# Shaping a nanobody against a DsrE/DsrF family protein

A loop glutamine stands out at this site: the starting nanobody meets it with both hydrogen bonding and side-chain packing. The target is an intracellular sulfur oxidation protein of the DsrE/DsrF family, from Pseudomonadota. All structures and binding effects here are predicted from modelled interfaces, not measured.

Target: MTILRRWFAAILLSLLSCTAAQGAQKEEKVVYHVNDASNATAALRNIRNHLDASPQATIVLVAHGPGIDFLLDGAIDKQGTPYDVVVRELVKRGVSFRVCNNTLQGRNIDRQRVLPEAVIVPSGVAELSRLQAQEGYVYIKP

Starting nanobody: QVQLQESGGGLVQAGGSLRLSCAASGSDSIITRMGWYRQAPGKQREFVAISVGDSTYYAGSVKGRFTISRDNAKNTVYLQMNSLEPEDTAVYYCNVLTIFGKYWGQGTQVTVSA

The two are predicted to dock like this:
């Protein structure tokens, strides 16, 4: 009888310890890298699923090279669905979309073509590096 | 660019209540998320609560005891803390996201005595 009581007490303490350990969450910071617009739909779905699982995550998406195309005015996916709708949804959820200015200049794209919800940064790869090295962002490439 | 003014911290007995406030001001007034983190001595800063769009989210350890709310006209977020426990003792930090970046307040001390 005494041994059974100690086993029940240990099980109850183990359960309490597991539940208490689930309460603390450090700041989660993630940068998504898009260098090809063909991956944009997957990246946006990944970000939505990420926020559904971890609503407190701070998420930045950085686009450069061909990856910027889904953040330009009038961009549509292969099914004809406009990207700007889902981009605005995710901005309202706190996502920051960042577009490489060096790409805009190298492709002769007017800055006014970038969606107003997105932010233009001097260099996409420098922004990726800065977020990871200086601000501790976790890197994901969809 | 964004300046955060926190208030409402202090000393309270276990079972008591406090209300934290954080007012945001500055030239980058488009705020997408406001929230609270806390840091106890010797621990990492941890998530408490956020308000984003029409939604609110809470850490499991505070759910049901704390309530986040915001006044968008004043760019101010509040944290109503009820049924306070000694384990809630920490520096509480206001956190604000804009499309341009992330900003932190200076922190306000909350101390819950037994």
């Amino acid at each position: 009888m005494t041994i059974l009581r100690r086993w029940f007490a240990a099980i109850l303490l183990s359960l309490l310890s597991c539940t208490a350990a689930q309460g603390a969450q450090k700041e989660e910071k993630v940068v998504y890298h898009v260098n090809d617009a063909s991956n944009a739909t997957a990246a946006l779905r990944n970000i939505r699923n990420h926020l559904d699982a971890s609503p407190q995550a701070t998420i930045v998406l950085v686009a450069h090279g061909p990856g910027i195309d889904f953040l330009l005015d009038g961009a549509i996916d292969k099914q004809g669905t406009p990207y700007d709708v889902v981009v605005r949804e995710l901005v309202k959820r706190g996502v920051s979309f960042r577009v490489c200015n060096n790409t805009l200049q190298g492709r002769n794209i007017d800055r006014q073509r970038v969606l107003p919800e997105a932010v233009i940064v001097p260099s996409g790869v420098a922004e990726l590096s800065r977020l990871q090295a200086q601000e501790g962002y976790v890197y994901i490439k969809p | 660019q964004v300046q955060l003014q926190e208030s409402g911290g202090g000393l309270v007995q276990a079972g008591g209540s406090l209300r934290l406030s954080c007012a945001a001001s500055g030239s980058d007034s488009i705020i997408t998320r406001m929230g609270w983190y806390r840091q106890a001595p010797g621990k990492q800063r941890e998530f408490v609560a956020i308000s984003v769009g029409d939604s609110t989210y809470y850490a499991g350890s505070v759910k049901g005891r704390f309530t986040i709310s915001r006044d968008n006209a004043k760019n101010t977020v509040y944290l109503q803390m009820n049924s306070l426990e000694p384990e809630d003792t920490a520096v509480y930090y206001c956190n604000v996201l804009t499309i341009f970046g992330k900003y932190w307040g200076q922190g306000t001390q909350v101390t819950v005595s037994a």

Numbering is sequential along each chain. Every mutation is in the nanobody, and each variant is built on and compared with the best design so far.

## Arginine 33 to serine, isoleucine 99 to alanine

How does this variant compare in affinity?

Prediction: It falls far short, with no reliable pose. In CDR1, Arg33 hydrogen-bonds to target Thr58 and the backbone of Gln56 and Ala57. In CDR3, Ile99 packs against target Val119 and makes a backbone hydrogen bond to Ser96. Both replacements probably lack the reach.

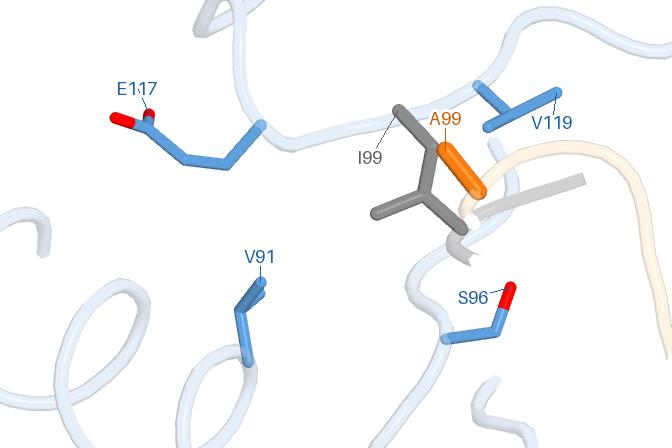
Isoleucine 99 (gray) to alanine (orange), overlaid on the earlier pose, with target Val91, Ser96 and Val119 in blue. These views use one predicted model apiece and draw its polar contacts as dashes; the text follows the consensus of the predictions, so the two can differ.

## Tyrosine 57 to tryptophan, isoleucine 99 to valine

How do these mutations affect the favourability of binding?

Prediction: It drops sharply, and the placement becomes uncertain. Tyr57 in CDR2 rests on target Pro55. Tryptophan may be too bulky there, or valine too short to replace Ile99 against target Val119.

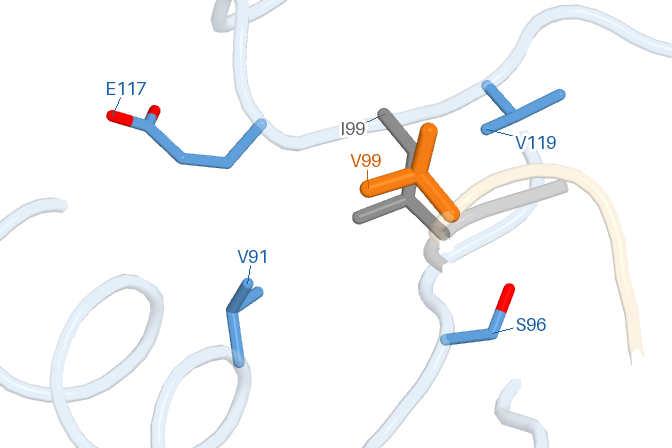
Isoleucine 99 to valine, overlaid on the earlier pose, near target Val91 and Val119.

## Glycine 53 to alanine, glycine 101 to aspartate

Would these mutations leave binding unaffected?

Prediction: No, binding rises. In CDR2, Gly53 grazes target Lys92, and alanine also brushes Arg93. In CDR3, Asp101 loses glycine's faint contact with target Arg98. The contacts explain little, though replacing glycines may stiffen the loops. Both mutations carry forward.

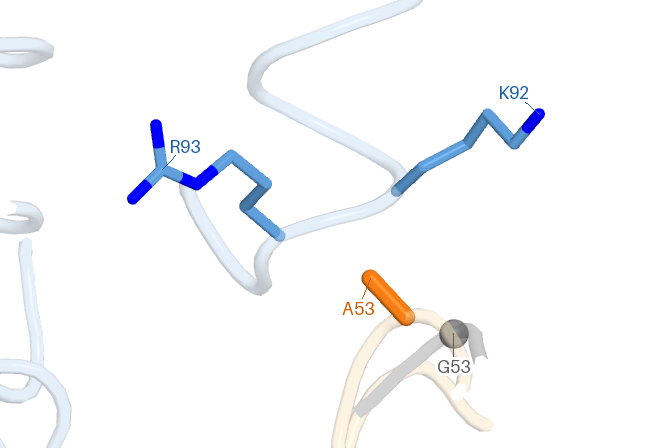
Glycine 53 to alanine beside target Lys92 and Arg93.

## Leucine 97 to isoleucine, phenylalanine 100 to methionine

Is this variant an improvement?

Prediction: No, it is a large step backward. In CDR3, Leu97 packs against target Thr58, whereas isoleucine only skims Thr58 and Gly94. Met100 keeps phenylalanine's packing on target Val119, so the different branching at 97 is the likelier cause.

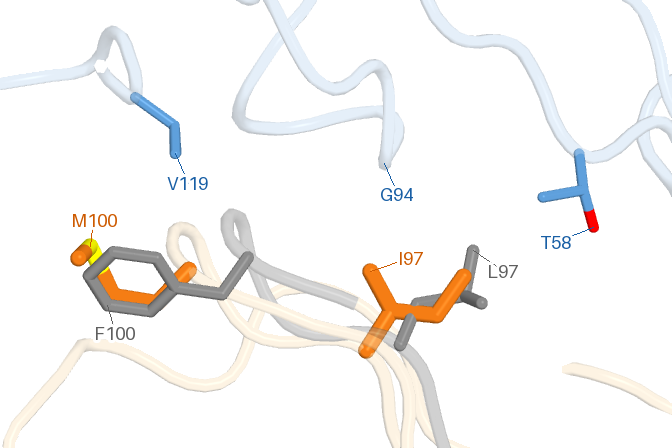
Leucine 97 to isoleucine and phenylalanine 100 to methionine, with target Thr58, Gly94 and Val119.

## Arginine 33 to asparagine, valine 52 to glutamine

Do these mutations compromise recognition?

Prediction: Yes, severely, leaving no dependable pose. Asparagine is probably too short for arginine's hydrogen bonds to the target. Glutamine also puts a longer, polar group where Val52 in CDR2 packs against target Arg93.

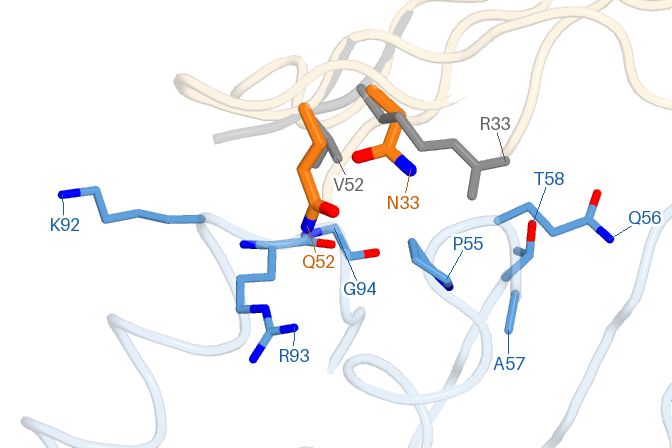
Arginine 33 to asparagine and valine 52 to glutamine, overlaid on the earlier pose, near target Gln56, Thr58 and Arg93.

## Threonine 32 to phenylalanine, tyrosine 57 to leucine

Would I regret ordering this variant?

Prediction: Probably; binding gets much worse and the pose is unresolved. Thr32 in CDR1 sits against target Val91, where a ring may not fit. Leucine also removes the flat face that Tyr57 offers target Pro55.

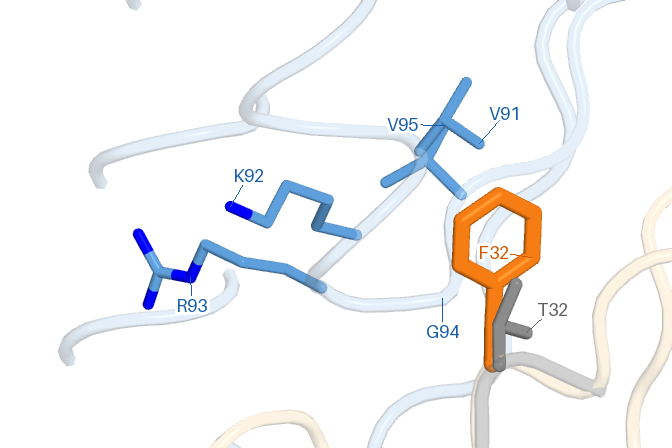
Threonine 32 to phenylalanine, overlaid on the earlier pose, near target Val91 and Gly94.

## Isoleucine 50 to leucine, tyrosine 57 to valine

How does this variant's affinity compare?

Prediction: It is far lower, with no convincing placement. Ile50 and Tyr57 in CDR2 cover neighbouring target residues, Gln56 and Pro55. Reshaping both may spoil the fit against that loop.

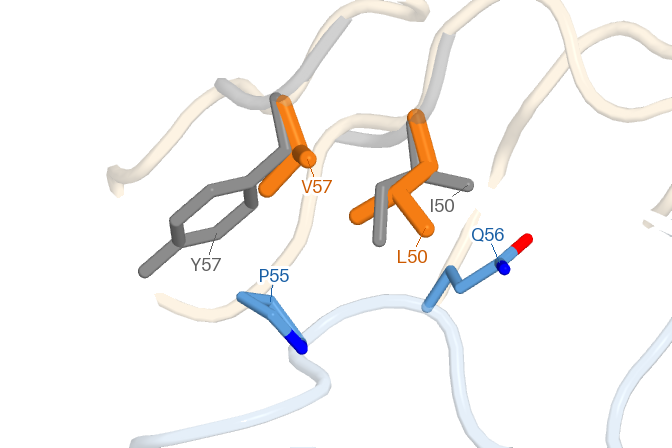
Isoleucine 50 to leucine and tyrosine 57 to valine, overlaid on the earlier pose, with target Pro55 and Gln56.

## Threonine 32 to valine, phenylalanine 100 to asparagine

What happens to the favourability of binding?

Prediction: It goes down. Val32 lacks threonine's hydroxyl, and its packing shifts from target Val91 to Gly94. Asn100 only brushes target Arg98 and Val119, where phenylalanine packs on Val119. Either change could be responsible.

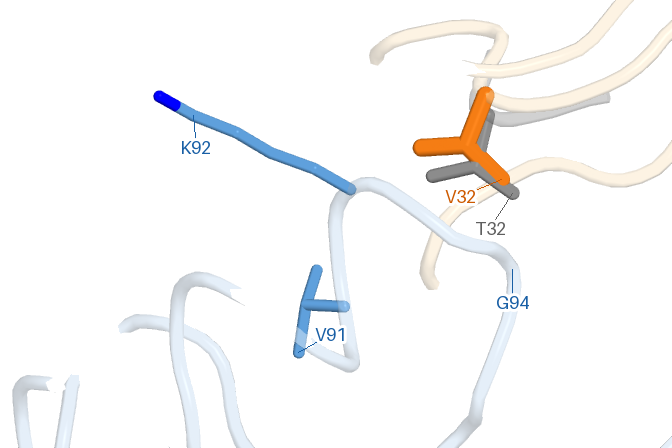
Threonine 32 to valine near target Val91 and Gly94.

## Serine 29 to arginine, isoleucine 99 to proline

Is it true that binding would stay the same?

Prediction: No, it rises. In CDR1, Ser29 has no lasting contact, while the longer arginine just reaches target Pro116. Ile99 by now packs on target Val91; proline keeps that contact and adds a backbone hydrogen bond to Ser96, perhaps by restraining CDR3. Both mutations carry forward.

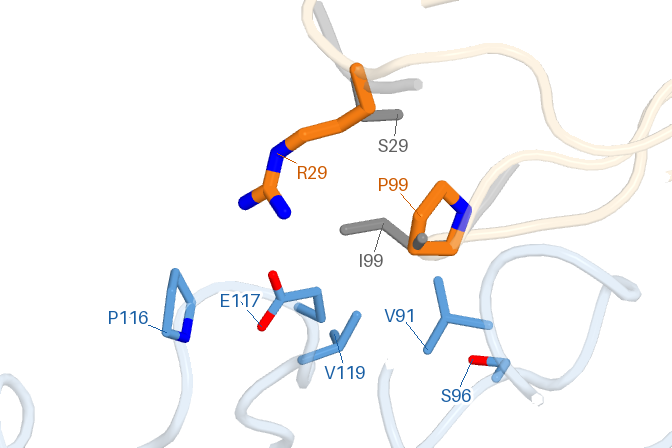
Serine 29 to arginine and isoleucine 99 to proline, with target Val91, Ser96 and Pro116.

## Tyrosine 57 to valine, proline 99 to glutamine

Does this variant improve on the best design so far?

Prediction: No, it is far behind. Val57 still meets target Pro55, though without a ring. Gln99 keeps the backbone bond to target Ser96 but loses the packing on Val91, a nonpolar spot that probably suits it poorly.

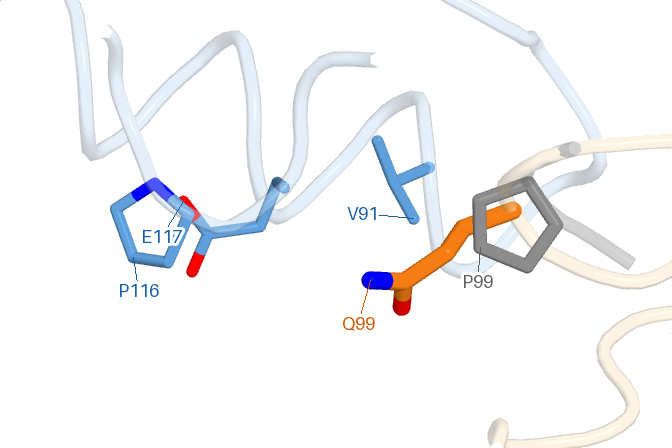
Proline 99 to glutamine near target Val91, Pro116 and Glu117.

## Threonine 32 to tyrosine, isoleucine 50 to threonine

Is recognition compromised?

Prediction: Yes, badly, and no trustworthy pose emerges. Thr32 lies lightly against target Val91, Lys92 and Gly94, so tyrosine may crowd them. Thr50 offers less nonpolar surface than isoleucine to target Gln56.

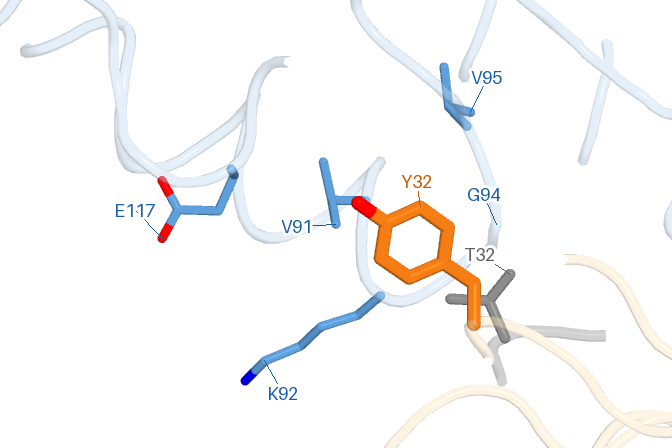
Threonine 32 to tyrosine near target Val91, Lys92 and Gly94.

## Isoleucine 50 to valine, phenylalanine 100 to glutamate

Is this an order I would regret?

Prediction: Probably; binding weakens. Val50 only grazes target Pro55 and Gln56, losing isoleucine's packing. Glu100 still packs on target Val119 but brings charge to a nonpolar contact. These changes apparently outweigh gains elsewhere: Arg29 hydrogen-bonds to the backbone of target Pro116, and Ala53 packs on target Arg93.

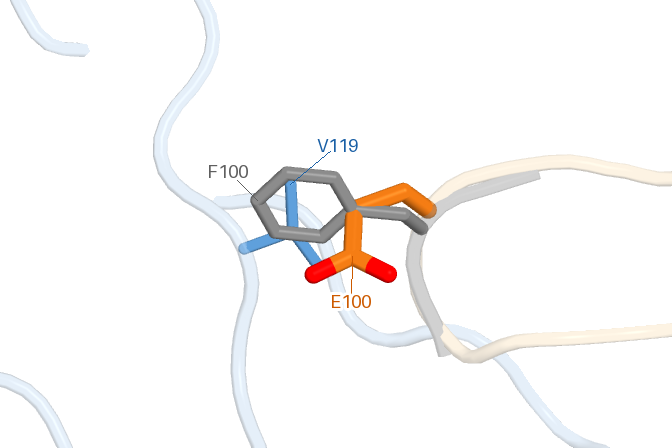
Phenylalanine 100 to glutamate beside target Val119.

## Aspartate 54 to glycine, phenylalanine 100 to alanine

How does this variant compare in affinity?

Prediction: It outperforms the best design so far. Neither residue at CDR2 position 54 contacts the target steadily. Ala100 trades packing on target Val119 for light contact with Ser96, Arg98 and Val119, while Ala53 gains packing on target Arg93. The smaller residues may let the loops settle closer. Both mutations carry forward.

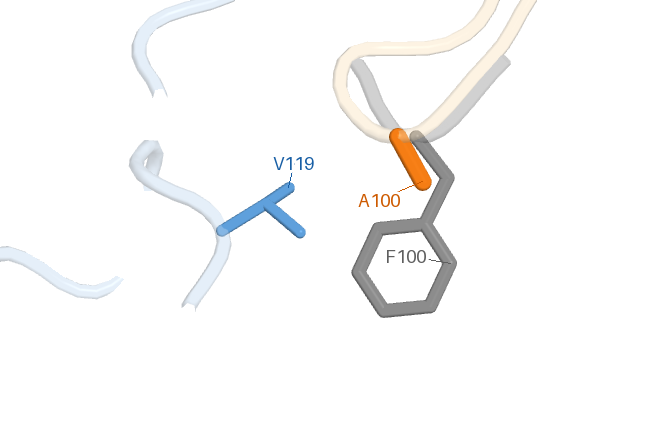
Phenylalanine 100 to alanine beside target Val119.

## Tyrosine 57 to proline, proline 99 to leucine

How is the favourability of binding affected?

Prediction: It goes down. Pro57 still packs on target Pro55, and Leu99 keeps the backbone bond to target Ser96 but loses Val91. Ala100 gains packing on target Val119, yet the nanobody's Glu46, Ile50 and Ala53 lose theirs on target Ala24, Gln56 and Arg93, suggesting a wider shift in fit.

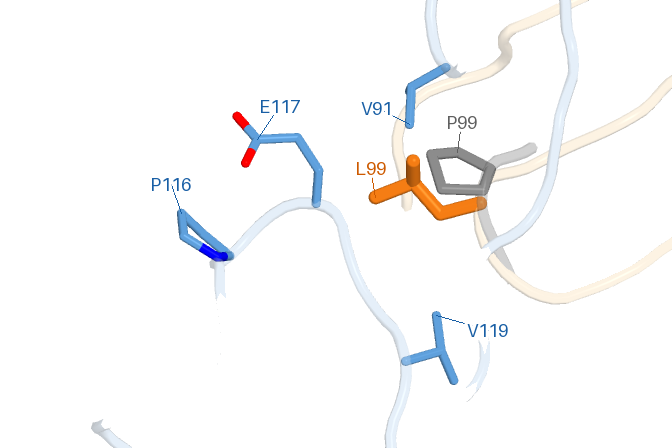
Proline 99 to leucine near target Val91 and Val119.

## Arginine 29 to tyrosine, tyrosine 57 to histidine

Would these mutations leave binding unaffected?

Prediction: Yes, essentially. Arg29 by now hydrogen-bonds to the backbone of target Pro116 and Ala118; tyrosine instead packs on Val119, which may compensate. His57 keeps a flat aromatic ring on target Pro55. The best design so far stays unchanged.

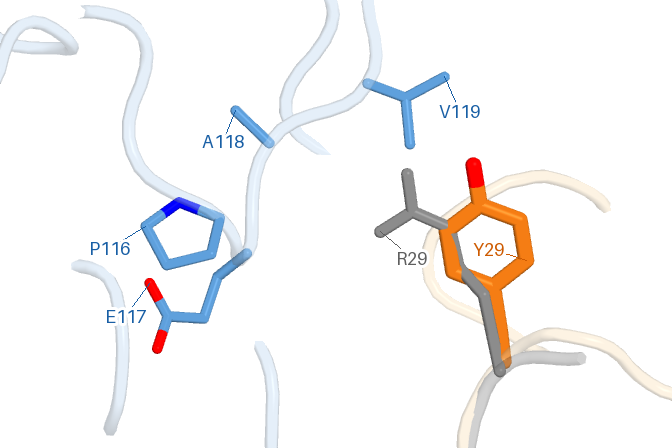
Arginine 29 to tyrosine near target Pro116, Ala118 and Val119.

## Arginine 29 to serine, alanine 53 to arginine

Is this variant an improvement?

Prediction: No, it is a step backward. Ser29 loses arginine's hydrogen bonds to the target backbone. Arg53 keeps alanine's packing on target Arg93 and forms a salt bridge with Glu89, but its positive charge near Arg93 may offset that gain.

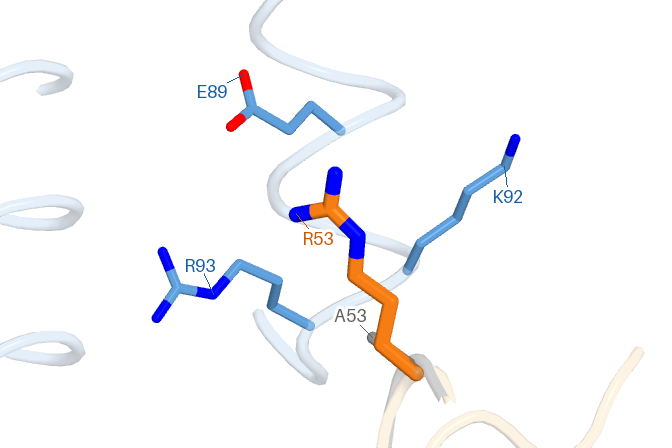
Alanine 53 to arginine near target Glu89, Lys92 and Arg93.

## What this target wants

The best design overall carries Arg29, Ala53, Gly54, Pro99, Ala100 and Asp101. It is predicted to bind far better than the start, with a confidently modelled interface.

Final nanobody: QVQLQESGGGLVQAGGSLRLSCAASGSDRIITRMGWYRQAPGKQREFVAISVAGSTYYAGSVKGRFTISRDNAKNTVYLQMNSLEPEDTAVYYCNVLTPADKYWGQGTQVTVSA

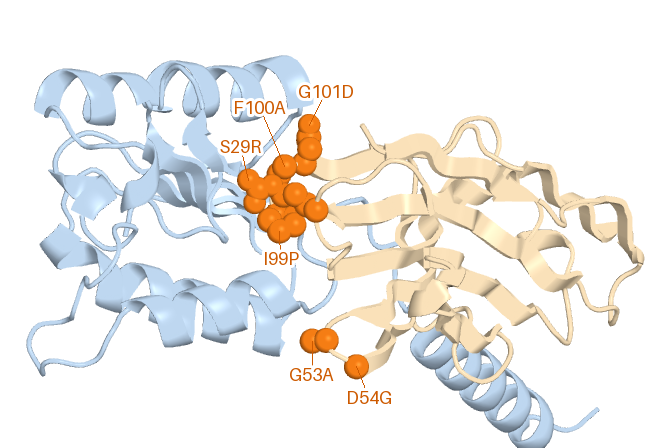
The final complex, with the target pale blue, the nanobody pale orange and the changed side chains as orange spheres.

Mutations come in pairs, so preferences at single positions are inferences. The predictions favor keeping Arg33 for hydrogen bonds to target Gln56, Ala57 and Thr58, and nonpolar Ile50, Val52 and Leu97 against target Gln56, Arg93 and Thr58. They favor tyrosine or histidine at 57 over target Pro55, proline at 99 against target Val91, and a long side chain at 29 reaching toward target Pro116 to Val119. Threonine suits 32, and small residues suit 53, 54 and 100.

The unmutated framework also contributes: Phe47 meets target Gln25 and Gln56, while Tyr37 and Trp104 pack on target Glu27, which forms a salt bridge with Lys102 in CDR3.

The predictions disfavor rings at 32, shorter side chains at 33 or 50, isoleucine at 97, positive charge at 53, and polar residues at 99 or 100.